The binder covers a patch of short helices, strand and loops on FlgA, the flagellar basal body P-ring formation protein from the Telluria group, where exposed hydrophobic side chains lie among acidic ones. Every structure here is computed, and each verdict on binding comes from a prediction of the interface rather than a measurement.

Target sequence: MFNKRILPRFLTLLLIGTTKVSWSAPVAPDKLVAQVQQAAQQELKRHAELSNWSEPQFEVEVVRNTRPIGPCNAAPRVEAADVRSPARMRFVAICPDAGGWRYDFVTRAKISARVVVAANDLSSGKTVSAEDVLLERHDITGTPDAFSDLAAVQELATRRTIRAGDVIRANMLVAPTLVKRGEPVRIVAKRDQIEVSMGGEALDTGARGATIRVKNASGVTIRARVTELGQVEPVD

Starting nanobody: QVQLVESGGALVQPGGSLRLSCAASGFTSEILLMRWYRQAPGKEREWVAGMKVYNNKPSYEDSVKGRFTISRDDARNTVYLQMNSLKPEDTAVYYCNVIADGNYWGQGTQVTVSS

The two are predicted to dock like this:
């Protein structure tokens, strides 16, 4: 059989029957794909550090391309084209040779991390307590806004029902209700370093900063801004 | 578009003071939390101080309590970290974190405490 002089892995290609005296080493497709995958891994690590994910894990796949890769005398470069979405990024491989080439690559990733989940069912409007949450490994590819620490969600309230085992996301949370209709409140006014307080009853429900009606100890209805749990300040 | 811009990081001597700022812009949703984290070389990022915007109550990691003060400028959506009595172990990149309709991080500002 023929004596095969050139393997695809060699930097030198010998062509039988040609008068060409120079060679361009073929770019090994697997090596270029590995270069893209390494670039994607580095970008995911940067994103995880910026986002402060806990114990992140990545499964990275370079989307297959069957097109032949042209020769390149210089080492090809891989540059990020669009890395805004870590789950699906775009890279460009560039041969810097005169008359070189540019190939686009897409990477896909599955991303998991230890994130805050509901330990039990949480009804709408519930203030989250320490026993309501725990850390658990979840796929966050579609929920990159998940929390990495339990303290972040505590003392916020649920916007809607959250089921046990659900990943807690920022859009599921609101400022807690600090004053409920019918509850006693403290009416606090400050002037020139003098603080005066009196009792009252909330006529409306409100979160911090809401202006509500309050019936003061004299039976007069006033408007007041919610400042703290069970506390309001009069508005003019 | 949401932006978080930290500033105020510098080189200071032990016992010195710095004030960090984080300007938050582009938010269309209610901001729920504004926090400071730090990351020393070779270490994991750790929480330093936080403020729940709804009640303006600060909280601190034990090693900075009494030395650091978090505060907020309501009109500017800016959170500050006043750092006093700085120690070499406070050397780190300091990151701003904001929770609103998402979980947002700044790019960080370097604080170096050395003789």
């Amino acid at each position: 059989m023929f004596n095969k002089r050139i393997l695809p892995r060699f930097l030198t290609l010998l062509l039988i029957g040609t008068t060409k005296v120079s060679w361009s080493a073929p770019v090994a497709p697997d090596k270029l794909v590995a270069q893209v995958q390494q670039a994607a891994q580095q970008e995911l690590k940067r994103h995880a550090e910026l986002s402060n994910w806990s114990e992140p894990q990545f499964e990275v796949e370079v989307v297959r391309n069957t097109r032949p890769i042209g020769p390149c005398n210089a080492a090809p470069r891989v540059e990020a084209a669009d890395v805004r979405s870590p789950a699906r990024m775009r890279f460009v491989a560039i041969c810097p040779d005169a008359g070189g080439w540019r190939y686009d690559f897409v990477t896909r990733a599955k991303i998991s991390a230890r994130v805050v989940v509901a330990a039990n069912d949480l009804s709408s409007g519930k203030t989250v307590s320490a026993e309501d949450v725990l850390l658990e490994r979840h796929d966050i590819t579609g929920t990159p806004d998940a929390f990495s620490d339990l303290a972040a969600v505590q003392e916020l309230a649920t916007r809607r029902t959250i089921r046990a085992g659900d990943v807690i996301r920022a859009n599921m949370l609101v400022a807690p209700t600090l004053v409920k209709r019918g509850e006693p409140v403290r009416i606090v006014a400050k002037r020139d370093q003098i603080e005066v307080s009196m009792g009252g009853e909330a006529l409306d429900t409100g979160a911090r900063g809401a202006t509500i009606r309050v019936k003061n100890a004299s039976g007069v209805t006033i408007r007041a801004r919610v400042t703290e749990l069970g506390q309001v300040e009069p508005v003019d | 578009q949401v932006q978080l811009v930290e500033s105020g990081g510098a080189l200071v001597q032990p016992g010195g003071s710095l004030r960090l700022s984080c300007a938050a812009s582009g938010f269309t949703s209610e901001i729920l939390l504004m926090r400071w984290y730090r990351q020393a070389p070779g270490k994991e990022r750790e929480w330093v101080a936080g403020m729940k915007v709804y009640n303006n109550k600060p909280s601190y990691e034990d090693s900075v309590k009494g030395r650091f003060t978090i505060s907020r400028d309501d009109a500017r959506n800016t959170v500050y970290l006043q750092m006093n009595s700085l120690k070499p172990e406070d050397t780190a990149v300091y990151y701003c974190n904001v929770i609103a309709d998402g979980n947002y991080w700044g790019q960080g500002t370097q604080v170096t405490v050395s003789s």

Numbering is sequential along each chain, with no antibody scheme applied. Each candidate is compared with the template, the best design up to that point, and all swaps are in the binder.

When Y54F and G102S are modeled together, the complex is stabilized, and this candidate becomes the template. In CDR2, Tyr54 hydrogen-bonds to the backbone of target Glu155. Phe54 gives up that bond but stays against Glu155, Leu156 and Pro176, and trades Ala175 for Leu178, a largely nonpolar setting that should suit a plain ring. Binder Lys57 also gains a salt bridge to Glu155. Position 102, in CDR3, only grazes the target either way, but neither swap can be credited alone.

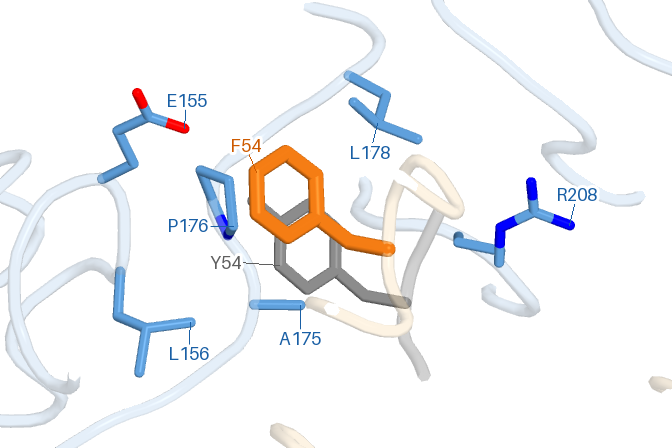
Y54F near target Glu155, Leu156, Pro176 and Leu178, with the old side chain gray, the new one orange and target residues blue. Throughout, dashed lines are the polar contacts of just the one model drawn; the discussion ignores those that don't recur across predictions.

Consider L33G with I99V, a pair that tends to worsen predicted binding. In CDR1, Gly33 loses the contact Leu33 makes with target Ala152, while in CDR3, Val99 still meets target Phe147. Both swaps remove hydrophobic bulk, which may leave the interface less well filled. The template stays.

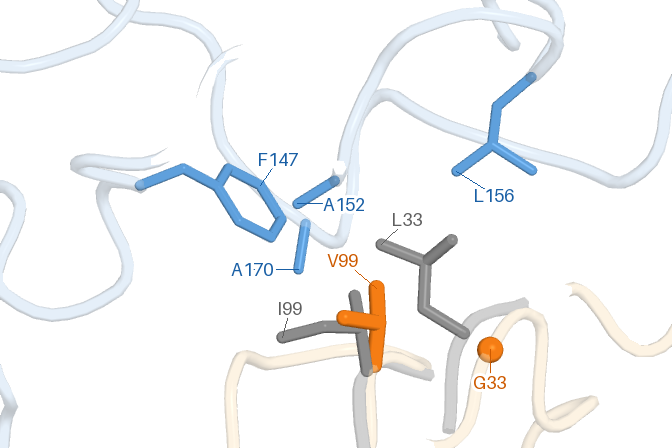
L33G and I99V with target Phe147, Ala152 and Leu156.

The R35Q variant is predicted to bind about as strongly as the template, which is kept. Arg35 in CDR1 forms a salt bridge with target Asp149, whereas Gln35 makes no lasting contact. The bridge appears dispensable here, perhaps because pairing charges barely repays the cost of taking them out of water.

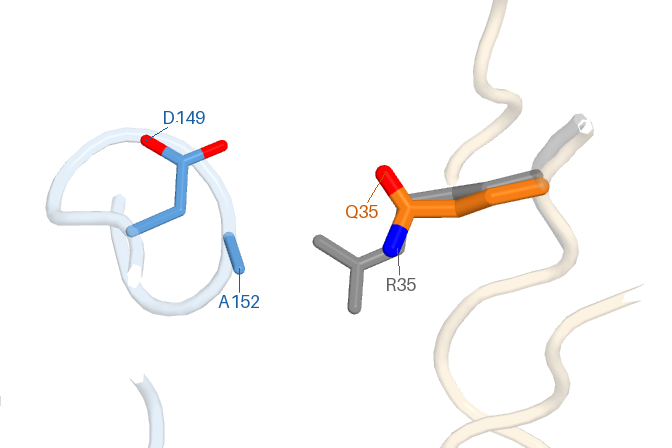
R35Q beside target Asp149 and Ala152.

When K57Y is modeled, the complex is greatly destabilized, so the swap is dropped. Lys57 in CDR2 pairs with target Glu155, and the neutral tyrosine finds no steady partner. Positive charge near this glutamate seems valuable in the current template.

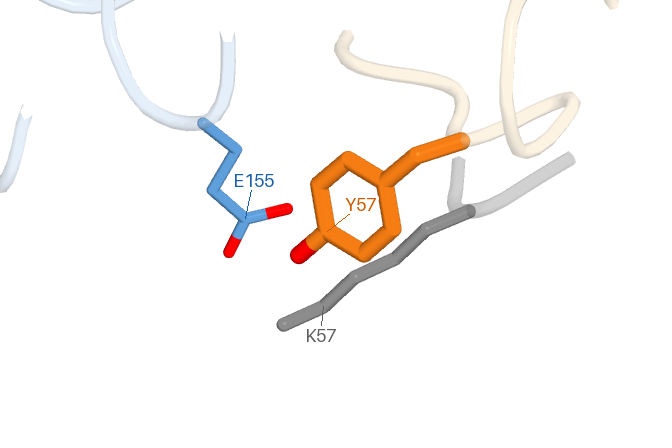
K57Y beside target Glu155.

Consider E30D, which tends to leave predicted binding alone and is not carried forward. Glu30 in CDR1 only brushes target Val174 and Ala175, and the shorter aspartate falls out of contact. There seems to be little to lose at this edge.

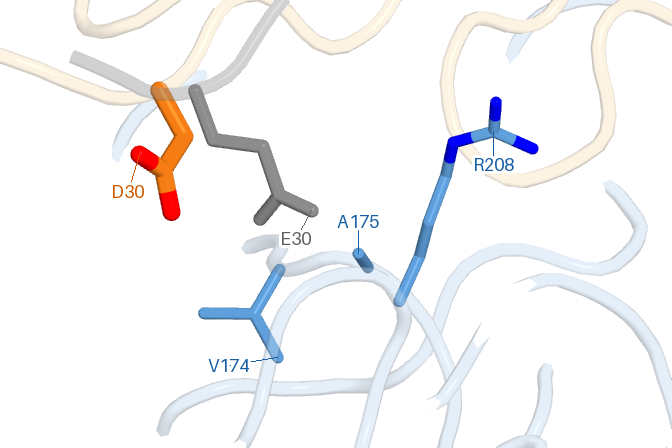
E30D near target Val174, Ala175 and Arg208.

The variant with L33W and F54Q is expected to bind far less strongly, and is set aside. The prediction cannot place it reliably, so its contacts are unknown. Tryptophan may crowd target Ala152, and glutamine may suit Leu156, Pro176 and Leu178 poorly, but the two effects cannot be separated.

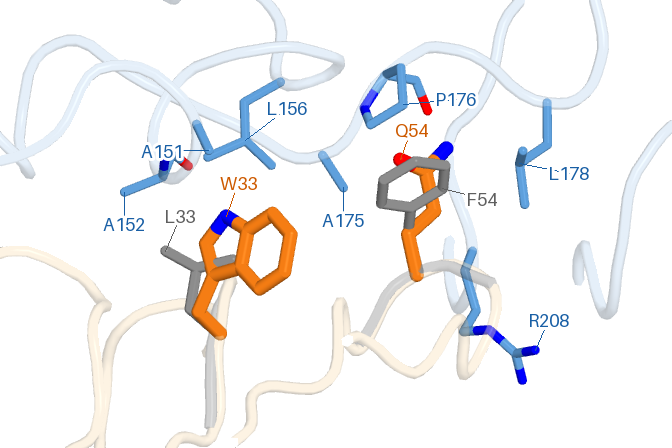
L33W and F54Q laid onto the template's pose, near target Ala152, Leu156, Pro176 and Leu178.

When F54L is modeled, the complex is severely destabilized, and Phe54 stays. Again no dependable binding position emerges. Leucine keeps the hydrophobic character but not the broad face that lies against target Glu155, Leu156, Pro176 and Leu178, which may matter in this template.

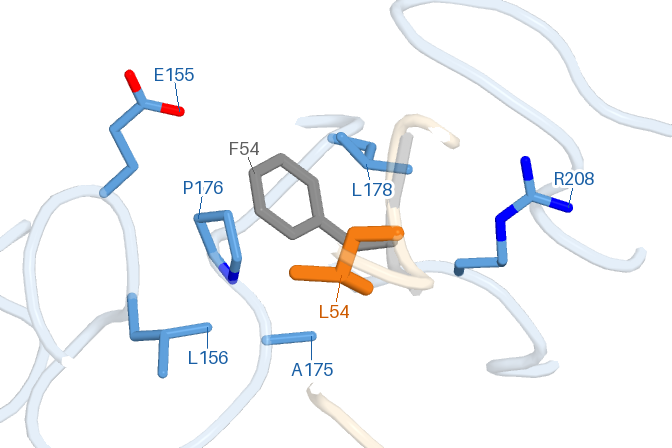
F54L laid onto the template's pose, near target Glu155, Leu156, Pro176 and Leu178.

Consider L33N, which tends to improve predicted binding and gives the new template. Where leucine rests against target Ala152, asparagine hydrogen-bonds to that residue's backbone. A compact amide plausibly suits an exposed backbone group at the end of a short helix. Neighbors adjust too: binder Arg35 meets Ala152, and framework residues Tyr37 and Arg45 bond to target Asp149 and the Glu49 backbone, respectively, while binder Lys52 loses its bond to the Gln154 backbone.

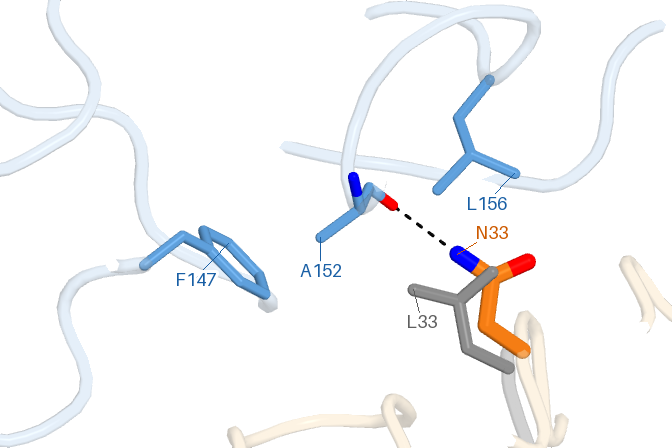
L33N with target Phe147, Ala152 and Leu156.

The V53D variant is predicted to bind less strongly and is not kept. Position 53 in CDR2 hardly reaches target Arg208 as either residue, so the new acid gains no salt bridge. Binder Lys52 pairs with target Glu155, but Asn33 loses its bond to Ala152. The cost may therefore be indirect, through a shift in the loops.

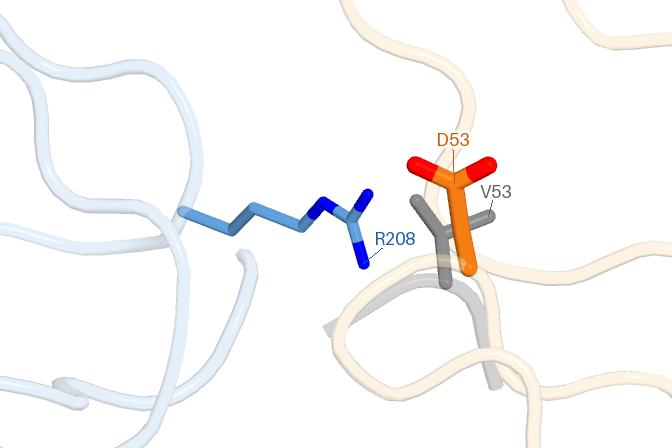
V53D near target Arg208.

When F54L is modeled on the template that now carries Asn33, the complex is stabilized, and the swap is adopted. Phe54 here lies against target Leu156, Pro176 and Arg208. Leu54 sits against Glu155 and Pro176, and its backbone hydrogen-bonds to Glu155 and to the backbone of Leu229. Binder Val53 moves into contact with Glu155 and Leu156 and adds a backbone bond to Glu155, although Asn33 lets go of Ala152. The smaller side chain seems to let CDR2 settle closer. The same swap fares far worse alongside Leu33, so its value depends on position 33, in a way the contacts do not explain.

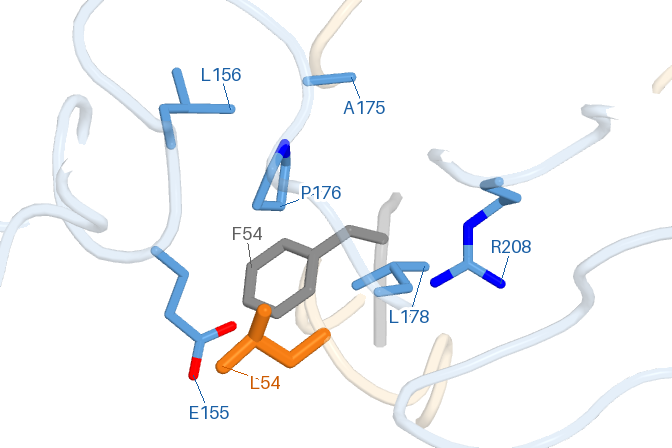
F54L among target Glu155, Leu156, Pro176 and Arg208.

Consider K52Y, which tends to worsen predicted binding sharply, leaving the template in place. Lysine and tyrosine at this CDR2 position both only skim target Glu155 and Arg208, so direct contacts say little. Elsewhere, binder Tyr37 no longer nestles against target Asp149, and Ile99 leaves Leu156. The ring may disturb the fit, or the lost charge may matter near Glu155.

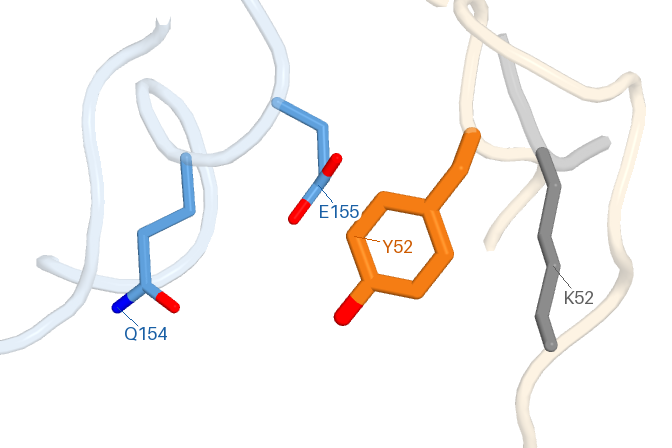
K52Y beside target Gln154 and Glu155.

The L32F variant is expected to bind far less strongly and is discarded. Leu32 in CDR1 fits among target Leu156, Leu173, Val174 and Ala175. With phenylalanine, no trustworthy complex is predicted, suggesting that this hydrophobic niche has no room for a larger, rigid ring.

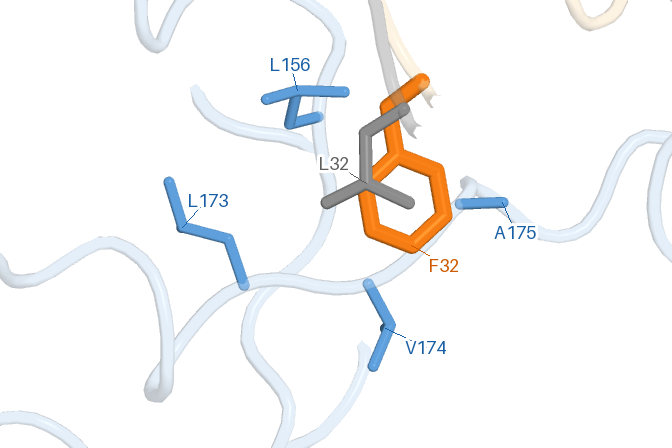
L32F laid onto the template's pose, among target Leu156, Leu173, Val174 and Ala175.

When R35D is modeled, the complex is strongly destabilized, and Arg35 stays. The swap replaces the partner of target Asp149 with another acid, and the binder's placement becomes uncertain. Since neutral glutamine is tolerated in an earlier template, repulsion is a likelier cause than the missing salt bridge alone.

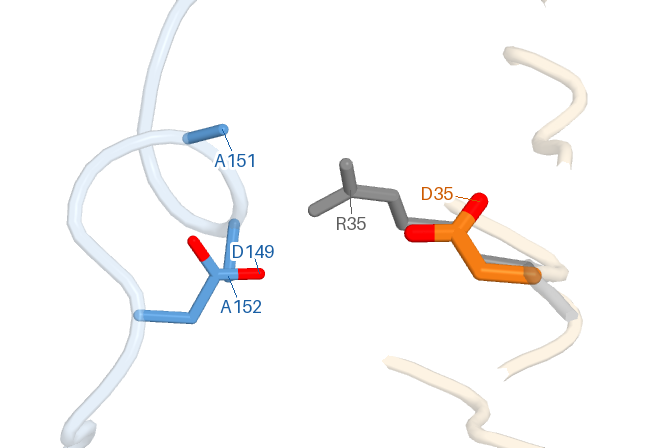
R35D laid onto the template's pose, near target Asp149 and Ala152.

Consider R35Y, which tends to weaken predicted binding greatly and is also dropped. Tyrosine gives up the bridge to target Asp149, instead touching Ala152 and hydrogen-bonding to its backbone, while binder Ile99 loses Leu156. A stiff ring may disrupt neighboring packing in a way that flexible arginine and glutamine do not.

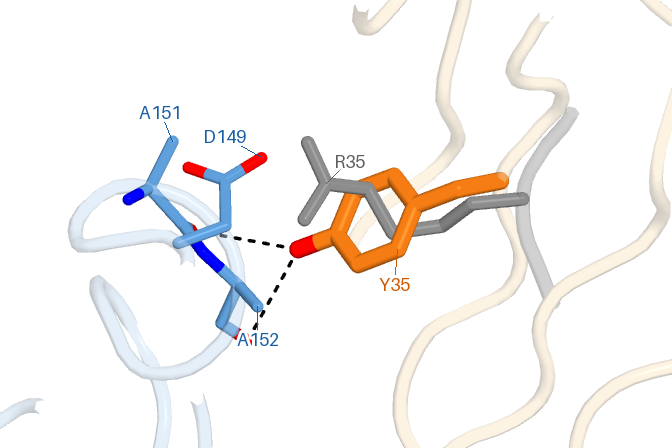
R35Y beside target Asp149, Ala151 and Ala152.

The variant with L32W and V53W is predicted to bind far less strongly, and the template stands. Leu32 fills its hydrophobic niche, and Val53 now lies against target Glu155, Leu156 and Pro176. With both enlarged, the prediction finds no convincing arrangement. Crowding is plausible and agrees with L32F, though the effect of Trp53 alone is unknown.

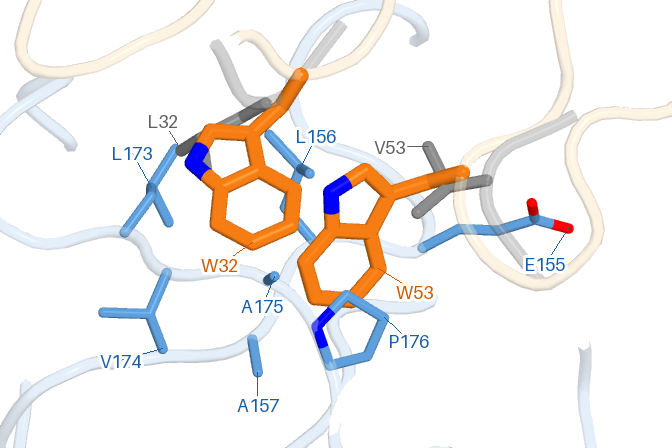
L32W and V53W laid onto the template's pose, near target Glu155, Leu156, Leu173 and Pro176.

The best design carries L33N, Y54L and G102S. It is predicted to bind far better than the starting nanobody, with a confidently modeled interface.

Final sequence: QVQLVESGGALVQPGGSLRLSCAASGFTSEILNMRWYRQAPGKEREWVAGMKVLNNKPSYEDSVKGRFTISRDDARNTVYLQMNSLKPEDTAVYYCNVIADSNYWGQGTQVTVSS

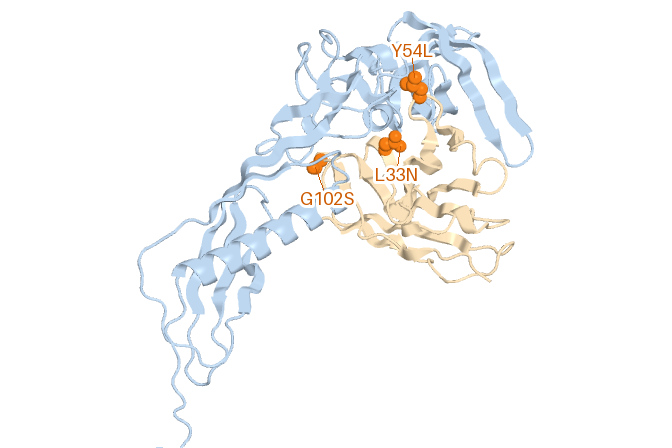
The whole final complex, with the target pale blue, the binder pale orange and the side chains that differ from the start as orange spheres.

For this target, the predictions favor compact aliphatic side chains at the hydrophobic patch: binder Leu32 among target Leu156 and Leu173 to Ala175, and Val53 and Leu54 against Glu155 and Pro176, with the CDR2 backbone supplying hydrogen bonds. Leucine at 54 is favored only together with Asn33. Position 35 suits arginine opposite target Asp149, though glutamine appears tolerable. Lysines at 52 and 57 are worth keeping, even though neither holds a firm contact in the final model.

The rest of the modeled interface is largely untested. Binder Ile99 and Asn103 cover target Phe147, Tyr37 bonds to Asp149, and framework Arg45 and Trp105 hold the stretch from Glu49 to Asn52. The predictions argue against acids at 35 or 53, aromatic rings at 32, 35, 52 or 57, and trimming 33 and 99 together.